# Side-chain replacements in an antibody Fv modelled against Elongin-B

The starting design is an antibody Fv that sits against Elongin-B mainly through its third heavy-chain loop (CDR-H3) and its second light-chain loop (CDR-L2). All structures and changes in binding described here come from computational prediction, and none has been measured in the laboratory.

Elongin-B sequence: TDVFLMIRRHKTTIFTDAKESSTVFELKRIVEGILKRPPDEQRLYKDDQLLDDSKTLGECGFTSQTARPQAPATVGLAFRADDVFETLRIESFSSPPELPDVMKPQDSGSGTNEQAVQ

Starting Fv: VH: QVQLQQSGPRLVRPSQTLSLTCAISGDSVSNDSYAWSWIRQSPSRGLEWLGRTYYDGKWHDDYAVSVKSRITVNPDTSRNQFTLQLNSVTPEDTALYYCARSRISTIPENGVLPYWGQGTLVTVSS VL: QSALTQPASVSGSPGQSITISCTGTSSEVKKLKSVSWYQQHPDKAPKVLLYEVSERRKGVSSRFSGSKSGNTASLTISGLQAEDQADYHCSSFTSSGQLVFGGGTKLTVL

Predicted starting complex, target first:
């Protein structure tokens, strides 16, 4: 099952999806592809809790019911520099963030609902 | 790889100004991820953090209360360095002076100093 | 003098464990927030071992561990080795956010 996430550090937000069965380490690989920082320079957090590389996202409490396309769950991100990790810091949004198209509602907008299903 | 290279006089007379320079290579003094500090060490007082400068869209400085009236830490972006000026020195300012880099945070926990220069011994004597 | 108090010296034999304390002694540091520990060999700059009380700098041996209880932080070195002979400094912050260091502890091995 898919979970939908905002990975956030300072003023940076990455929107991504992953399997509930994916590990925290695999999520760090996604971050590496985007931000070019290897997993051993990353810490990922749920709220204030540091996440273990070997745990699945589901084991960390990210479920398809709590990490949804229209309401993605937040994963905190901190980097290591000079052999020490920075303190987790996430800047508040000044306005609601714009979701990627794949995470937007599939509303027809005219009340036709999912009639195309028939 | 960042390198911090210190320079400056080894002898300063009382009442004069102590001036030291920390040259940076492998990074920029205006890097908005880092703060640039001066620390000194003497047998009588041990390690003392003196102050720092950093850039987050504008330049900031913070100085230790014990030297606040006499200290200035100046960044120099054109030479990629930062300087310490300590006015009206006395023999009690004799110490080994270090520059250091640390990370900036919006929380005052940015005082961990993982990277230090080589040190410069300054003697204040008439 | 120092807002953080450390013993002046500590000694131990190879293979033993030792603990160095760091106590906030003024109202400005009474509740230790973030504590760091630095090791300093003769004629060298201090090098951070631990930060945020118990976090090790990358590459620092797990023989070094840190803890805090009340207004006292502790550095514990297990399996003491000759190269551990050095000065050890703790640091923290005043209530106004100023970085302060302890007076330092000389560790003698044997």
């Amino acid at each position: 099952t898919d979970v939908f996430l905002m990975i956030r550090r300072h003023k940076t937000t990455i929107f991504t999806d992953a399997k509930e069965s994916s590990t925290v380490f695999e999520l760090k690989r996604i971050v590496e592809g985007i931000l070019k920082r290897p997993p051993d320079e990353q810490r990922l957090y749920k709220d204030d809790q540091l996440l273990d590389d070997s745990k699945t996202l589901g084991e960390c409490g990210f479920t398809s019911q709590t990490a949804r396309p229209q309401a993605p769950a937040t994963v905190g991100l901190a980097f290591r520099a000079d052999d020490v990790f920075e303190t987790l810091r996430i800047e508040s949004f000044s306005s609601p963030p714009e979701l990627p198209d794949v995470m937007k509602p599939q509303d027809s907008g005219s009340g036709t609902n999912e009639q195309a299903v028939q | 790889q960042v390198q911090l290279q210190q320079s400056g006089p080894r002898l300063v007379r009382p009442s004069q100004t102590l001036s030291l320079t920390c040259a940076i290579s492998g990074d920029s003094v205006s890097n908005d991820s880092y703060a640039w500090s001066w620390i000194r060490q003497s047998p009588s007082r041990g390690l003392e953090w003196l102050g720092r400068t950093y850039y987050d869209g504008k330049w900031h400085d913070d100085y230790a209360v014990s030297v606040k009236s006499r200290i200035t830490v100046n960044p120099d972006t054109s030479r990629n360095q930062f300087t310490l000026q300590l006015n009206s020195v006395t023999p009690e300012d004799t110490a080994l002076y270090y520059c250091a880099r640390s990370r900036i945070s919006t929380i005052p926990e940015n005082g961990v100093l993982p990277y230090w220069g080589q040190g410069t011994l300054v003697t204040v004597s008439s | 003098q120092s807002a953080l108090t450390q013993p002046a010296s500590v000694s131990g034999s190879p293979g033993q464990s030792i603990t160095i304390s760091c106590t906030g002694t003024s109202s400005e540091v009474k509740k230790l927030k973030s504590v760091s520990w630095y090791q300093q060999h003769p004629d060298k700059a201090p090098k951070v071992l631990l930060y945020e009380v118990s976090e090790r700098r990358k590459g620092v041996s797990s023989r070094f561990s840190g803890s805090k209880s009340g207004n006292t932080a502790s550095l514990t070195i297990s399996g003491l080795q000759a190269e551990d002979q050095a000065d050890y400094h703790c640091s923290s912050f005043t209530s106004s956010g100023q970085l302060v260091f302890g007076g330092g502890t000389k560790l003698t091995v044997l």

Binder residues carry the prefix H: (heavy chain) or L: (light chain), and target residues have no prefix. Numbering runs sequentially along each chain and follows no antibody convention.

The interface centres on the target loop around Val84. H:Arg101 forms a salt bridge with Asp82, H:Arg103 forms one with Glu86, and H:Pro114 rests against Asp82 and Val84. The framework residue L:Tyr51 also covers Val84 and hydrogen-bonds to the backbone of Phe85. In CDR-L2, L:Glu55 pairs with Arg43 and L:Arg57 with Asp83. L:Lys58 pairs with Asp40, lies close to the like-charged Arg80 and shares a backbone hydrogen bond with Asp83.

1. H:Arg103→Phe replaces a CDR-H3 arginine that lies against Ala81 and Glu86 and forms a salt bridge with the latter. When introduced into the starting design, it is predicted to improve binding greatly, and it is carried forward. The phenylalanine still touches Ala81 and Glu86 and now reaches Phe85, while the adjacent H:Ile104 settles against Arg89. The broader packing of a flat ring appears to outweigh the lost charge pair.

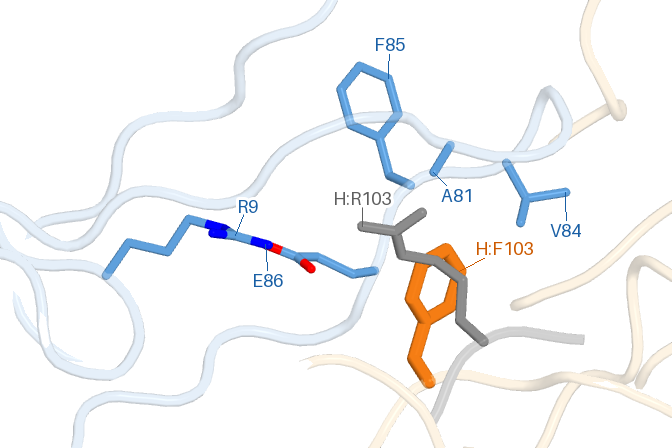
H:Arg103→Phe beside Arg9, Ala81, Val84, Phe85 and Glu86, with the old side chain in gray, the new one in orange and target residues in blue. Throughout, dashed lines are the polar contacts of just the one model drawn; some don't hold up in repeat predictions, and the text doesn't count them.

2. H:Ser33→Asp alters a CDR-H1 serine that hydrogen-bonds to Arg9 and His10. In this mutant, predicted binding is enhanced, making it the best design so far. The aspartate forms a salt bridge with Arg9 and packs against His10 while keeping the hydrogen bond to it. The gain probably comes from placing a negative charge beside the arginine with little added length.

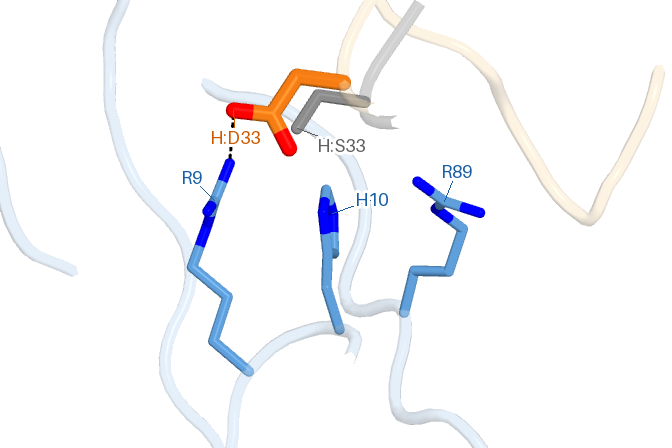
H:Ser33→Asp, shown with Arg9, His10 and Arg89.

3. H:Asp33→Glu adds a methylene group to the aspartate that engages Arg9 and His10. The model returns impaired binding, so aspartate stays. Glutamate keeps the Arg9 salt bridge and still touches His10, but no longer hydrogen-bonds to it; elsewhere, H:Asn110 gains a hydrogen bond to Thr87. Since the charge is unchanged, the longer side chain presumably fits this site less well.

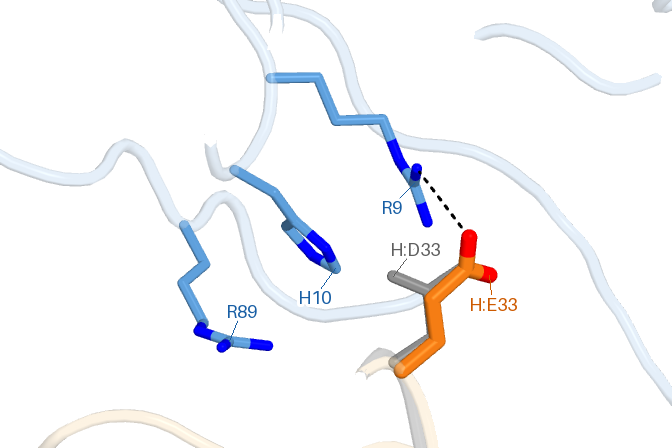
H:Asp33→Glu, shown with Arg9, His10 and Arg89.

4. L:Arg57→Tyr replaces the CDR-L2 arginine that lies across Asp83 and Val84 and pairs with the Asp83 carboxylate. Computed binding is far weaker than for the best design so far, and the arginine is retained. The tyrosine cannot be placed reliably, so its contacts are unknown. Loss of the salt bridge is a plausible cause, as a neutral ring cannot supply one.

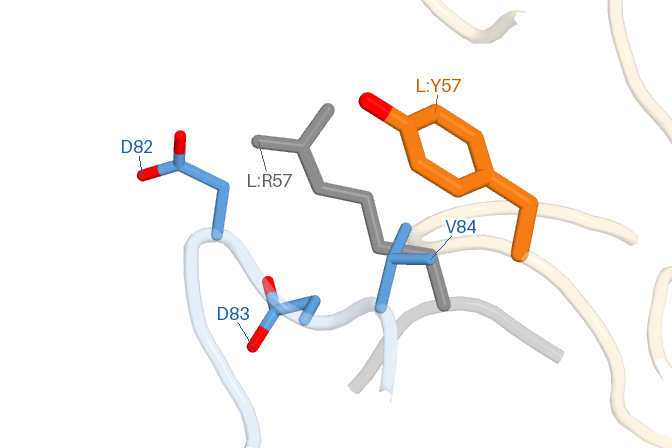
L:Arg57→Tyr, shown with Asp82, Asp83 and Val84.

5. H:Thr106→Arg changes a CDR-H3 threonine that only grazes Thr87. When it is introduced into the best design so far, predicted binding holds about steady, and the replacement is not kept. The arginine finds no lasting partner on the target, which suggests that its added length and charge fall outside the interface.

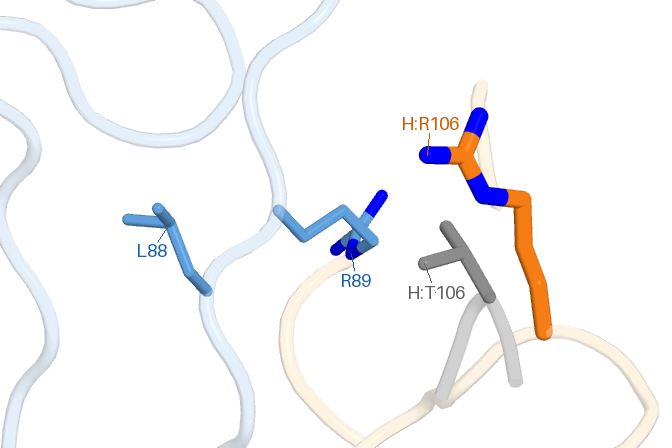
H:Thr106→Arg, shown with Leu88 and Arg89.

6. H:Gly57→Asp adds a side chain at a CDR-H2 position that has no stable contact with the target. In this binder, the replacement is predicted to improve binding, and it joins H:Phe103 and H:Asp33 in the best design so far. The new aspartate forms a salt bridge with Lys11. Its neighbour H:Asp56 now pairs with Lys11 and Arg89, although it also comes near the like-charged Glu91. Attraction to the basic residues seems to outweigh that repulsion, and part of the benefit may arise through the neighbour.

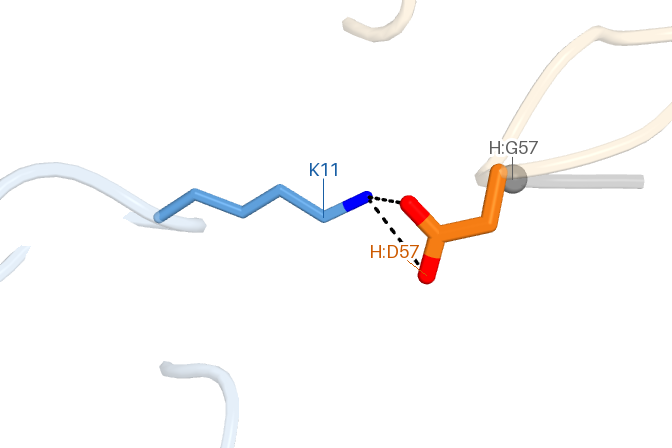
H:Gly57→Asp, shown with Lys11.

7. L:Glu55→Tyr exchanges the CDR-L2 glutamate paired with Arg43 for an aromatic residue. The mutant's modelled binding is diminished, so glutamate remains. Tyrosine leans against Arg43, and H:Asn110 comes to rest on Thr87, but this packing apparently does not make up for the salt bridge.

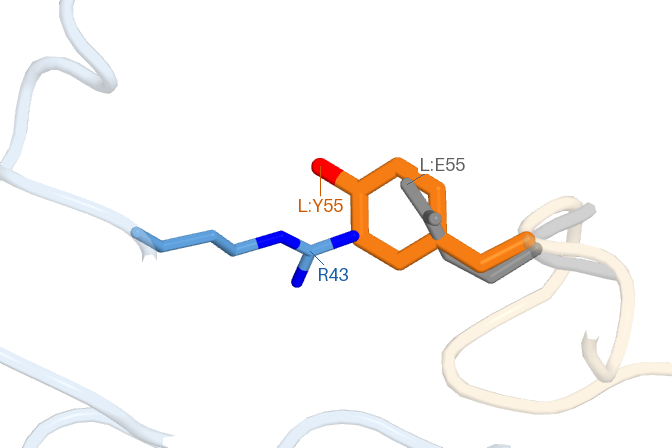
L:Glu55→Tyr, shown with Arg43.

8. H:Asp33→Gln puts a longer, neutral amide in place of the aspartate that contacts Arg9 and His10. The model indicates impaired binding, and the mutant is set aside. Glutamine only hydrogen-bonds to Arg9 and loses touch with His10. Lost charge and extra length may both contribute, and a new salt bridge between L:Glu52 and Arg43 evidently does not compensate.

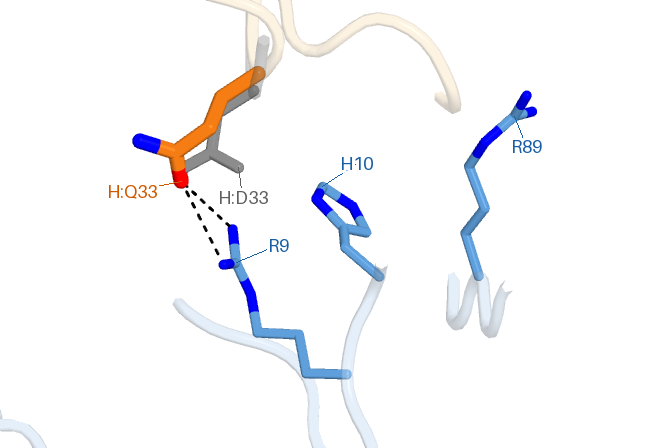
H:Asp33→Gln, shown with Arg9, His10 and Arg89.

9. H:Tyr34→Val substitutes a small branched side chain for the CDR-H1 tyrosine that rests on Ala81. Binding is computed to be much weaker, and the tyrosine is kept. Valine makes no persistent contact with the target. H:Phe103 also parts from Phe85 and the H:Asp32 backbone loses its hydrogen bond to Arg89, although H:Ser105 gains contacts with Thr87 and Arg89. These scattered changes suggest that the tyrosine helps position the surrounding loops as well as touching Ala81.

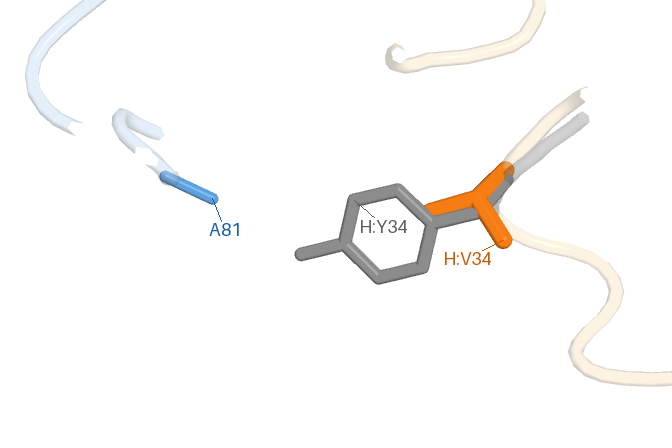
H:Tyr34→Val, shown with Ala81.

10. L:Arg57→Asn places a short amide where arginine pairs with Asp83 and extends over Val84. With this replacement in the best design so far, predicted binding declines sharply, so arginine stays. Asparagine touches Asp83, but forms no salt bridge and does not reach Val84. Together with the tyrosine mutant, this points to a need for positive charge, probably on a long side chain.

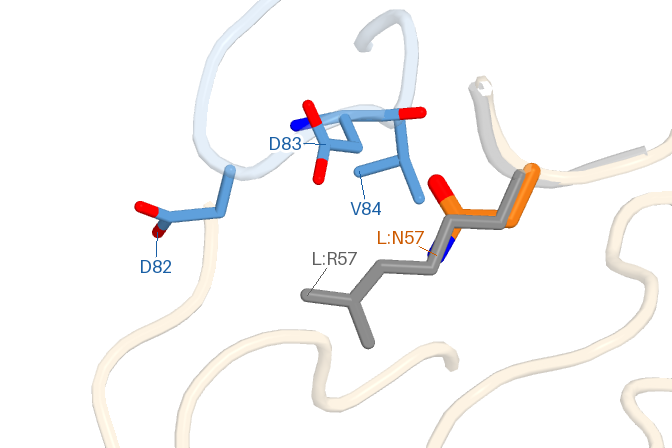
L:Arg57→Asn, shown with Asp82, Asp83 and Val84.

11. H:Asn110→Leu replaces a CDR-H3 asparagine that has no consistent target contact in the best design so far. Introduced into this binder, it has essentially no predicted effect on binding and is not adopted. Leucine likewise stays clear of the target. His10 loses its contacts with H:Asp33 and meets H:Asp32 instead, so the exact arrangement around the histidine may matter little.

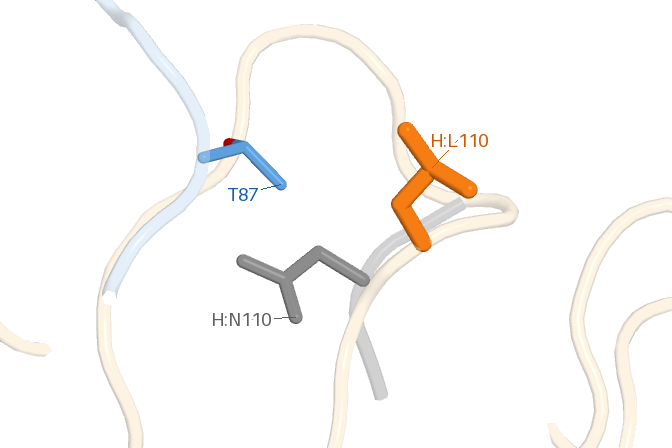
H:Asn110→Leu, shown with Thr87.

12. H:Asp33→Asn removes the charge, while preserving the size, of the aspartate facing Arg9 and His10. This mutant shows diminished binding in the prediction, and aspartate is retained. Asparagine hydrogen-bonds to both residues and still lies against His10, but the salt bridge is gone. Elsewhere, L:Glu52 pairs with Arg43 and H:Tyr115 leaves Asp82. Given the similar shape, the missing charge is the likeliest explanation.

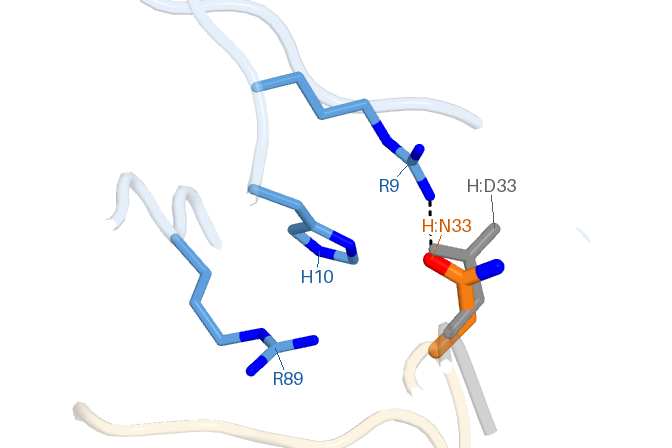
H:Asp33→Asn, shown with Arg9, His10 and Arg89.

13. L:Glu52→His changes a CDR-L2 glutamate in marginal contact with Thr87. The model reports nearly unaltered binding, and glutamate remains. Histidine merely brushes Phe85 and Thr87, consistent with a peripheral position where neither side chain contributes much.

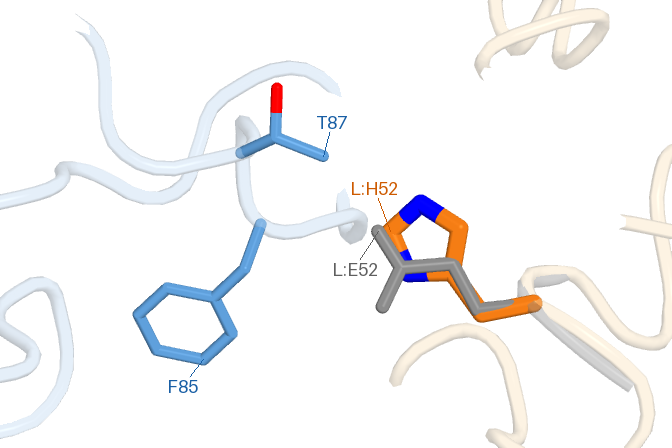
L:Glu52→His, shown with Phe85 and Thr87.

14. H:Phe103→Leu replaces the ring that, in the best design so far, lies along Arg80, Ala81, Phe85 and Glu86. The computation gives weaker binding, so phenylalanine stays. Leucine keeps only the contact with Glu86. Hydrophobicity alone seems insufficient, perhaps because a smaller, branched side chain cannot span the loop.

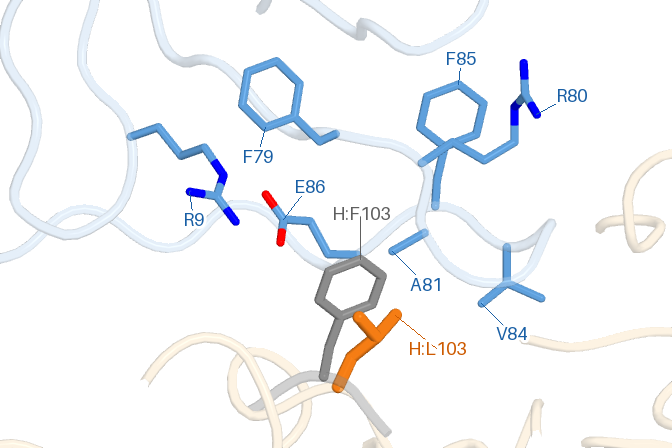
H:Phe103→Leu, shown with target residues including Arg80, Ala81, Phe85 and Glu86.

15. H:Phe103→Asn puts a small polar residue in place of the same ring on Arg80, Ala81, Phe85 and Glu86. When it enters the best design so far, modelled binding declines, and the replacement is dropped. Asparagine touches only Glu86, and H:Asp33 loses its hold on His10. Because leucine and asparagine give up the same packing despite their different polarity, the size and shape of the ring are probably what count.

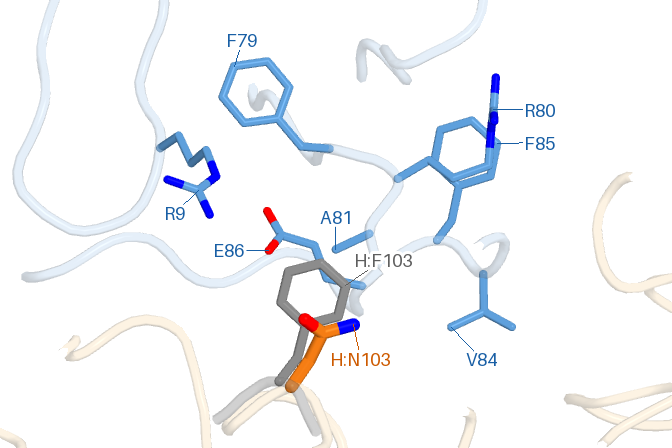
H:Phe103→Asn, shown with target residues including Arg80, Ala81, Phe85 and Glu86.

The best design overall is H:Ser33→Asp + H:Gly57→Asp + H:Arg103→Phe. It is predicted to bind far better than the starting design, and its interface is modelled with confidence.

Final Fv: VH: QVQLQQSGPRLVRPSQTLSLTCAISGDSVSNDDYAWSWIRQSPSRGLEWLGRTYYDDKWHDDYAVSVKSRITVNPDTSRNQFTLQLNSVTPEDTALYYCARSFISTIPENGVLPYWGQGTLVTVSS VL: QSALTQPASVSGSPGQSITISCTGTSSEVKKLKSVSWYQQHPDKAPKVLLYEVSERRKGVSSRFSGSKSGNTASLTISGLQAEDQADYHCSSFTSSGQLVFGGGTKLTVL

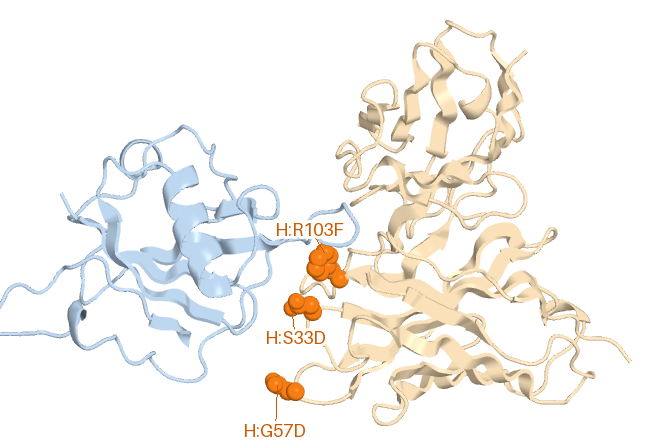
The final complex, with Elongin-B in pale blue, the Fv in pale orange and the side chains that differ from the start as orange spheres.

For this face of Elongin-B, the predictions favor aromatic packing on the loop from Arg80 to Glu86, flanked by complementary charges. H:Phe103 spans that loop, and H:Tyr34 covers Ala81. The basic target residues are best met by acids: a short aspartate at H:33 for Arg9, aspartate at H:57 beside H:Asp56 for Lys11, and glutamate at L:55 for Arg43. Asp83 is best met by arginine at L:57. H:Arg101, H:Pro114, L:Tyr51 and L:Lys58 also hold the central loop in the model, but their preferences are untested.

The changes most to avoid are tyrosine or asparagine at L:57 and valine at H:34, which bring the largest predicted losses. The predictions also disfavor a non-aromatic residue at H:103, a neutral or longer one at H:33, and trading the charge at L:55 for a ring. The replacements tried at H:106, H:110 and L:52, where side chains scarcely reach the target, make little computed difference.